User: The target is a methyltransferase from Bacillaceae.
Target sequence: MSCSNSFAFFYYNIWNFYQHLSNGGKLIIDIFLQTDLTKDKVSTRTCETSKSDMIILESKLVKVDYINQYTISHHRYVKRRNGNLIQTELEQFPLRWYGIEEFKMLLEQIGFEDIVISADYQYGKYPTEPNQTITFEAVANKK
Starting minibinder: MSIKEEFLKELYKKPIKEYQKRAKKSKKPKIVVLPDKDEGPRVIAFNKKGNIVQIFPFEGGKPILPKLK

The predicted pose of the binder on its target:
Amino acid sequence: MSCSNSFAFFYYNIWNFYQHLSNGGKLIIDIFLQTDLTKDKVSTRTCETSKSDMIILESKLVKVDYINQYTISHHRYVKRRNGNLIQTELEQFPLRWYGIEEFKMLLEQIGFEDIVISADYQYGKYPTEPNQTITFEAVANKK
Amino acid sequence: MSIKEEFLKELYKKPIKEYQKRAKKSKKPKIVVLPDKDEGPRVIAFNKKGNIVQIFPFEGGKPILPKLK
Repeated sequence: MSCSNSFAFFYYNIWNFYQHLSNGGKLIIDIFLQTDLTKDKVSTRTCETSKSDMIILESKLVKVDYINQYTISHHRYVKRRNGNLIQTELEQFPLRWYGIEEFKMLLEQIGFEDIVISADYQYGKYPTEPNQTITFEAVANKK
Repeated sequence: MSIKEEFLKELYKKPIKEYQKRAKKSKKPKIVVLPDKDEGPRVIAFNKKGNIVQIFPFEGGKPILPKLK
């Protein structure tokens, strides 16, 4: 079963957040711009979950759809205990990306107000580089 | 627990603690979406007391969103 990446599905999720926040509730959401999408690129991320346990995530980018703004990656999780391989898990992982002003317009259309866009967690400082983390803070001002 | 869930638990451990501290100061409900380049967004719902009500994936999951007061 594939995950939906349609704009309508994404809109529904953000709209649903708005509906479930009471007056003055806040949405805080980070996004990343997709600036270096090389098909078949493999990346690795490691997490020590205890003194004896390590989990390694290997991710291969298998599809990039620039028109619909999503990627599909194949993920491989490997758990090692004291250096020994003890378990492996596989998944197919879709991920959408968004433009900064595209996402701002979506939030405004749903009804969010007082939208603040911040780069690298510096409140109110608009992004100047594509590799920065972009945070939206928005208020559900309900009547 | 799956390896993925164990990985995500450790990955989000610090951000969850930080946002919970901020949520307790806010006294308003919050929905926080934590990004990850490899795992996609994770959604954390806080009530107005700053308590975590739910943690769920943004994509591929069906959230159970209680009324956030």

Model: The structures and binding outcomes here are all computational predictions, and none has been measured experimentally.

User: What does L65V do to the binder?

Model: Affinity is expected to stay about the same. The loop leucine rests against target F17 and H20, with a backbone hydrogen bond to H20, while the shorter valine only grazes H20. Those contacts appear dispensable, and the starting design remains the reference.

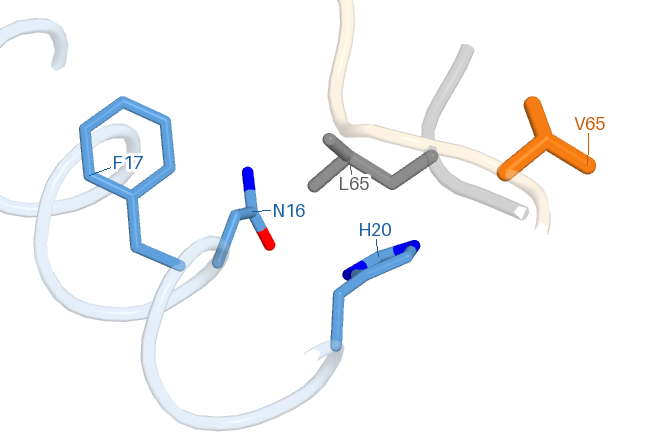
L65V near target N16, F17 and H20, with the old side chain gray, the new one orange and target residues blue. The close-ups each come from a single predicted structure, whose polar contacts are dashed; the text follows the consensus of the predictions, so the two can differ.

User: And R22I, in the first helix?

Model: No real change in affinity is predicted. The arginine only brushes target I28 and E137, and isoleucine makes no lasting contact, so there is little to lose.

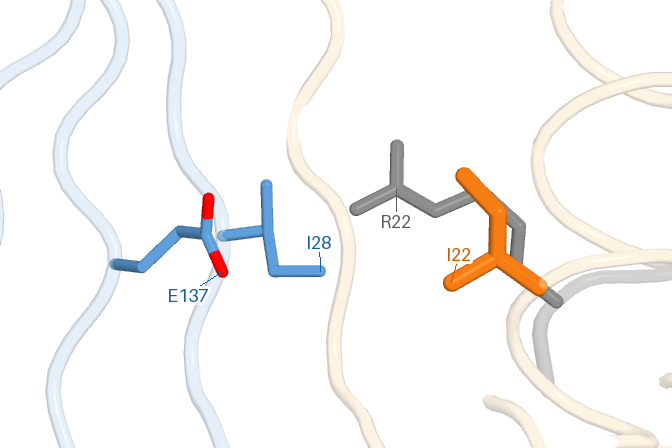
R22I with target I28 and E137.

User: What about V33L, in the first strand?

Model: Predicted affinity holds level. Leucine keeps the contact with target I29 and also reaches F17, without evident benefit. The backbone hydrogen bonds to target I28 and D30, which either residue can make, persist.

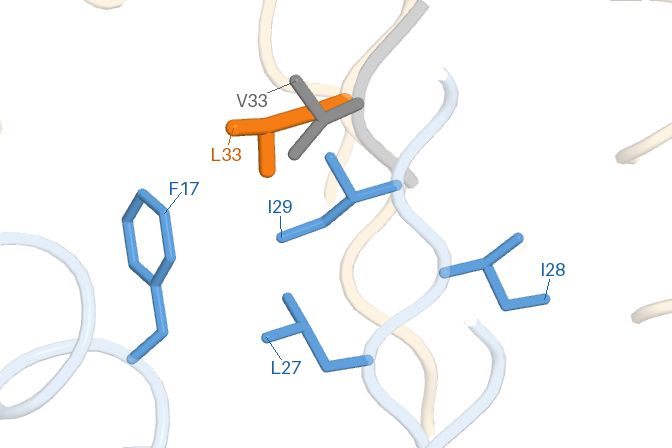
V33L beside target F17, L27, I28 and I29.

User: How does P35A/G60N fare?

Model: This candidate is expected to bind much like the reference. Alanine in the loop still meets target D30 but gives up the proline's contact with F32. Loop position 60 stays clear of the target either way.

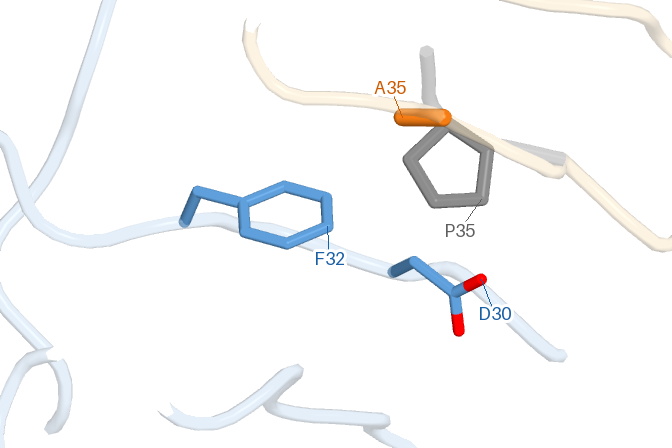
P35A with target D30 and F32.

User: What follows from Y19K/D36V/E39T?

Model: The estimated affinity is essentially unchanged. Helical K19 adds a salt bridge to target D30, while loop V36 trades one with R45 for contact with L95. Loop T39 removes a negative charge near target E91 but loses a hydrogen bond to Y77. The gains and losses may cancel.

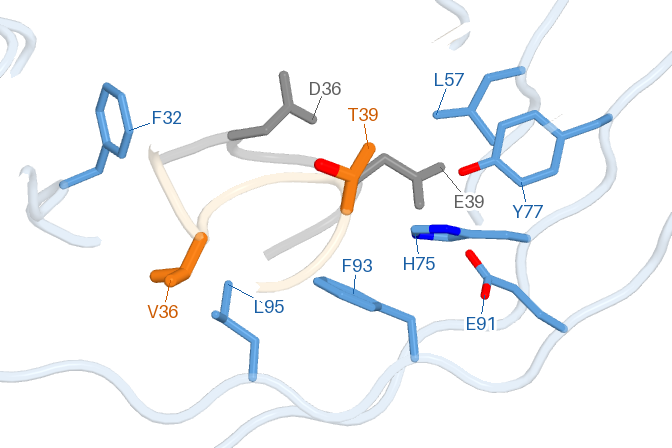
E39T and D36V among target F32, L57, H75, Y77, E91, F93 and L95.

User: And I3F/P35L/E59F?

Model: Again, no shift in affinity is expected. In the first helix, F3 touches the same target residues as isoleucine but loses the backbone hydrogen bond to E89. In the loops, L35 additionally reaches target I31 and L95, and F59 meets F93 and P94. The extra nonpolar contact brings no net gain.

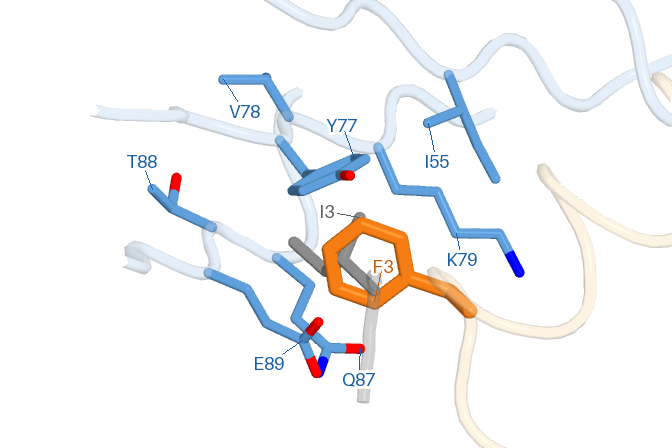
I3F against target I55, Y77, V78, K79, Q87, T88 and E89.

User: What about K14E/E39V/L65V?

Model: This combination is expected to enhance affinity and becomes the reference. Valine at 39 gives up the hydrogen bond to target Y77 but removes the like charge near E91, lying lightly against L57, H75, Y77 and F93. Helix position 14 has no stable contact before or after, and V65, neutral on its own, loosens its hold on target H20. Charge relief may help, but the candidate with E39T shares it without gaining, so the cause is uncertain.

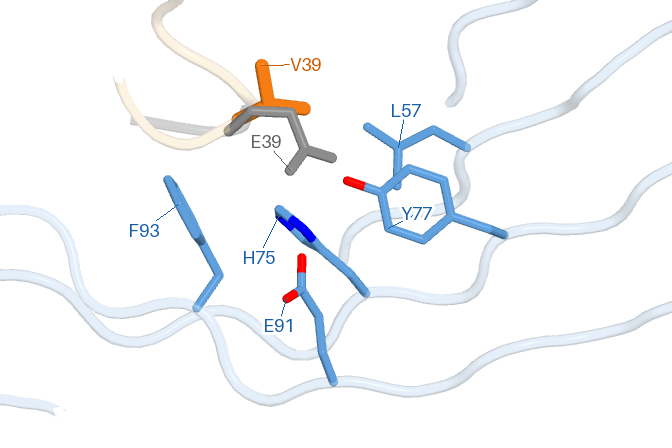
E39V near target L57, H75, Y77, E91 and F93.

User: How does I3M/E6D/Y19N compare, all in the first helix?

Model: It is predicted to match the reference, which stays. Methionine preserves the contacts of I3. The shorter D6 loses a hydrogen bond to target T49 and a salt bridge with K79, but also escapes the like charge of D53, which may compensate. N19 lets go of target I28.

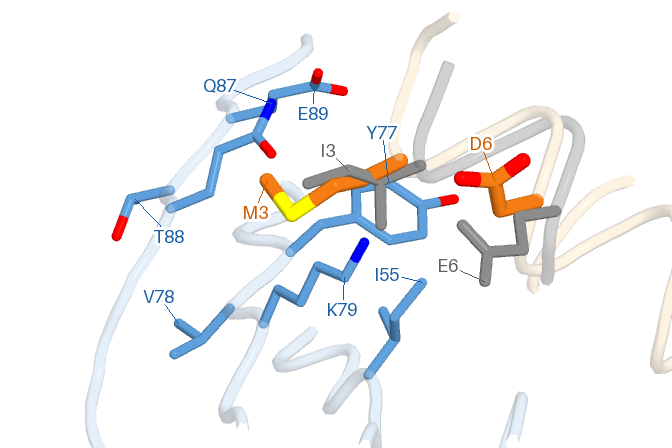
I3M and E6D with target I55, Y77, V78, K79, Q87, T88 and E89.

User: What does P35A do alone?

Model: Enhanced affinity is expected, and this candidate is the new reference. Alanine retains contact with target D30 and F32 and adds a backbone hydrogen bond to D30, plausibly because it has the amide hydrogen that proline lacks. Binder V33 also regains its backbone bond to D30, and R22 forms a salt bridge with target E137. The earlier P35A/G60N shows neither the position 35 bond nor a gain, so the benefit seems to depend on context.

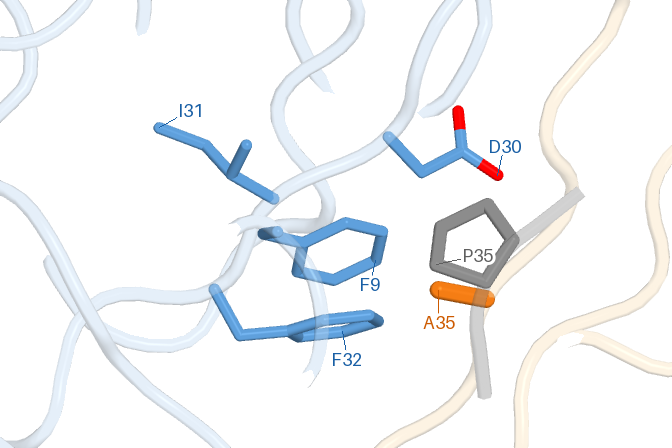
P35A beside target F9, D30, I31 and F32.

User: And K62Y?

Model: Affinity is expected to be unaffected. The loop lysine has no persistent partner, and the tyrosine's new contact with target N13 apparently adds little.

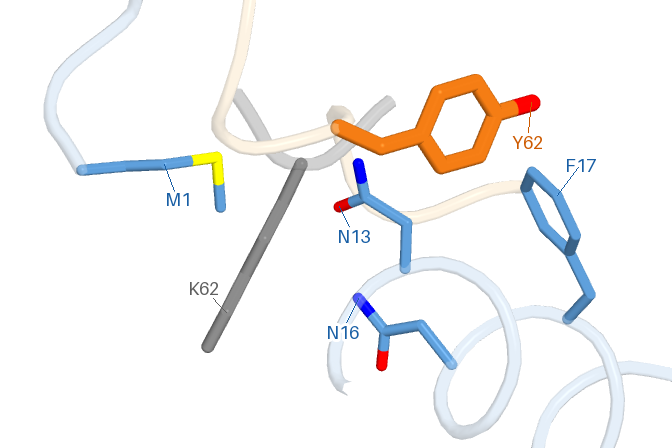
K62Y near target M1, N13, N16 and F17.

User: What happens with L11F/V32A/F58L?

Model: The predicted affinity is comparable to that of the reference. Helical F11 sits more firmly on target R45 and C47, while strand A32 draws back from I28 and loop L58 leaves N13 and F17. Bulk gained in one place may offset bulk lost in the others.

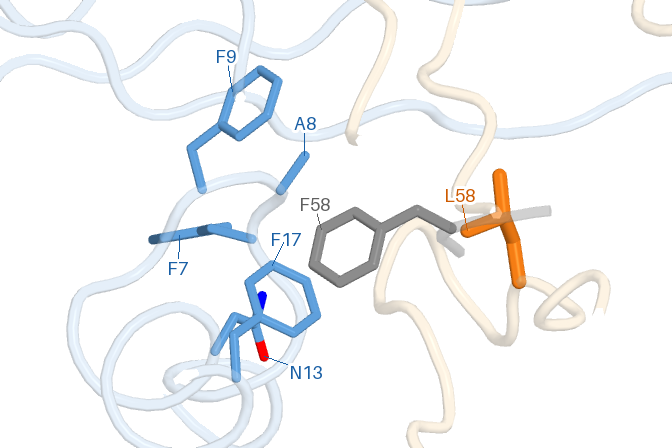
F58L with target F7, A8, F9, N13 and F17.

User: And K4R/L34F/P41I?

Model: These substitutions leave the expected affinity where it is. Helical R4 keeps the salt bridge with target E91, as a positive side chain can, though its backbone bond to E89 goes. Strand F34 only skims the target, and loop I41 finds target F9.

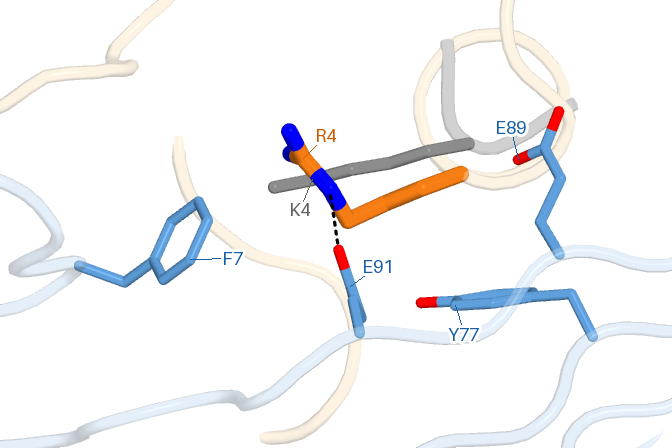
K4R near target F7, Y77, E89 and E91.

User: What about L11A/L34W?

Model: This pair is expected to reduce affinity, so the reference stands. Alanine loses the leucine's light contact with target C47, tryptophan still only grazes D30, and binder A35 loses its backbone hydrogen bond to D30. The large ring may disturb the strand's end, or the helix may miss its leucine. Neither substitution is isolated.

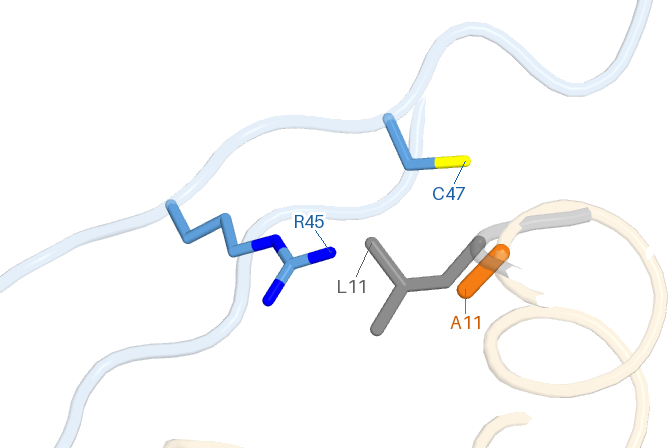
L11A with target R45 and C47.

User: How does F7M/D36K fare?

Model: It is expected to enhance affinity and takes over as the reference. Helical M7 keeps the phenylalanine's contacts with target C47, I55, L57 and Y77 and adds R45, perhaps because a flexible chain fits better. K36 replaces a salt bridge to R45 with simple contact, while binder L11 settles against R45 and K37 gains a backbone hydrogen bond to it. Rearrangement around this arginine may explain the gain, though neither substitution can take sole credit.

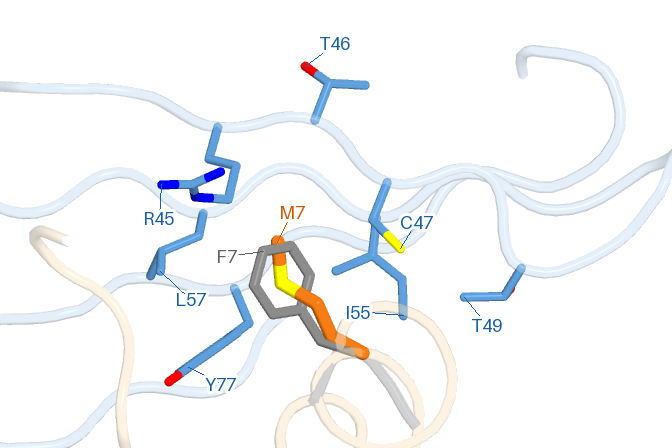
F7M among target R45, T46, C47, T49, I55, L57 and Y77.

User: And P63A?

Model: Little difference in affinity is predicted. The loop proline stands off the target, and alanine just brushes N13 and N16. Binder V65 and L68 gain backbone bonds around target H20, without evident benefit.

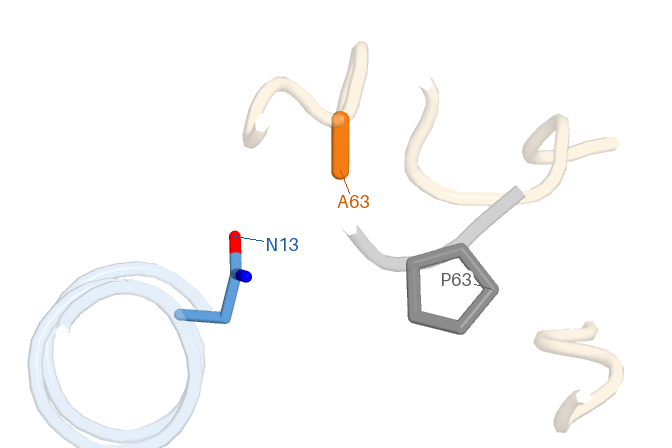
P63A near target N13, with the old binder overlaid on the new pose.

User: What does F56Y do?

Model: Expected affinity stays level, and the reference is kept. The loop phenylalanine lies against target F17, whereas tyrosine touches it only faintly and its hydroxyl finds no target partner.

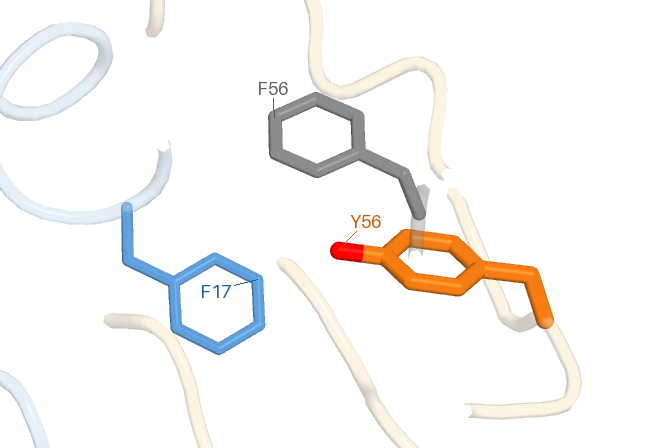
F56Y beside target F17, with the old binder overlaid on the new pose.

User: Which design is best overall?

Model: The one carrying F7M/K14E/P35A/D36K/E39V/L65V, which is predicted to bind far better than the start, with a confidently modeled interface.
Final sequence: MSIKEEMLKELYKEPIKEYQKRAKKSKKPKIVVLAKKDVGPRVIAFNKKGNIVQIFPFEGGKPIVPKLK

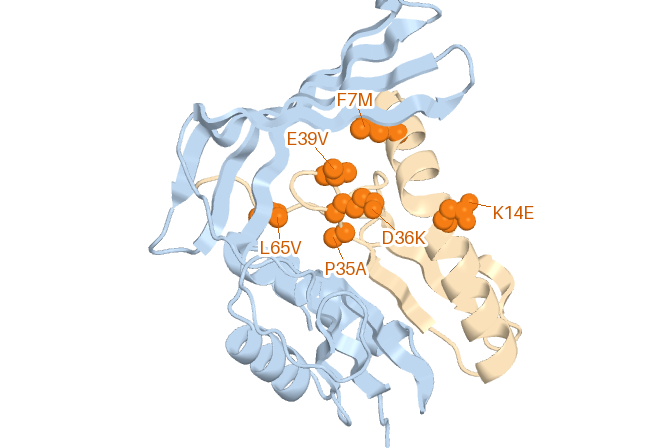
The final complex, with the target pale blue, the binder pale orange and side chains that differ from the start as orange spheres.

User: What does this target want from a binder?

Model: The predictions favor a helix with nonpolar side chains at binder positions 3, 7 and 11, covering target R45, C47, I55, L57 and Y77. Position 3 tolerates isoleucine, methionine or phenylalanine, and the best design has methionine at 7 and leucine at 11. A positive residue at 4 pairs with target E91.

They also favor backbone pairing of binder P29, I31 and V33 with target K26, I28 and D30, extended by alanine at 35. The following loop does best with lysine at 36 and valine at 39, although both arrive alongside other substitutions. Nonpolar binder residues 31, 33, 43, 56 and 58 surround target F17.

The combination to avoid is alanine at 11 with tryptophan at 34, and proline at 35 forgoes a useful hydrogen bond. Extra contacts from loop positions 59, 62 and 63 bring no predicted gain.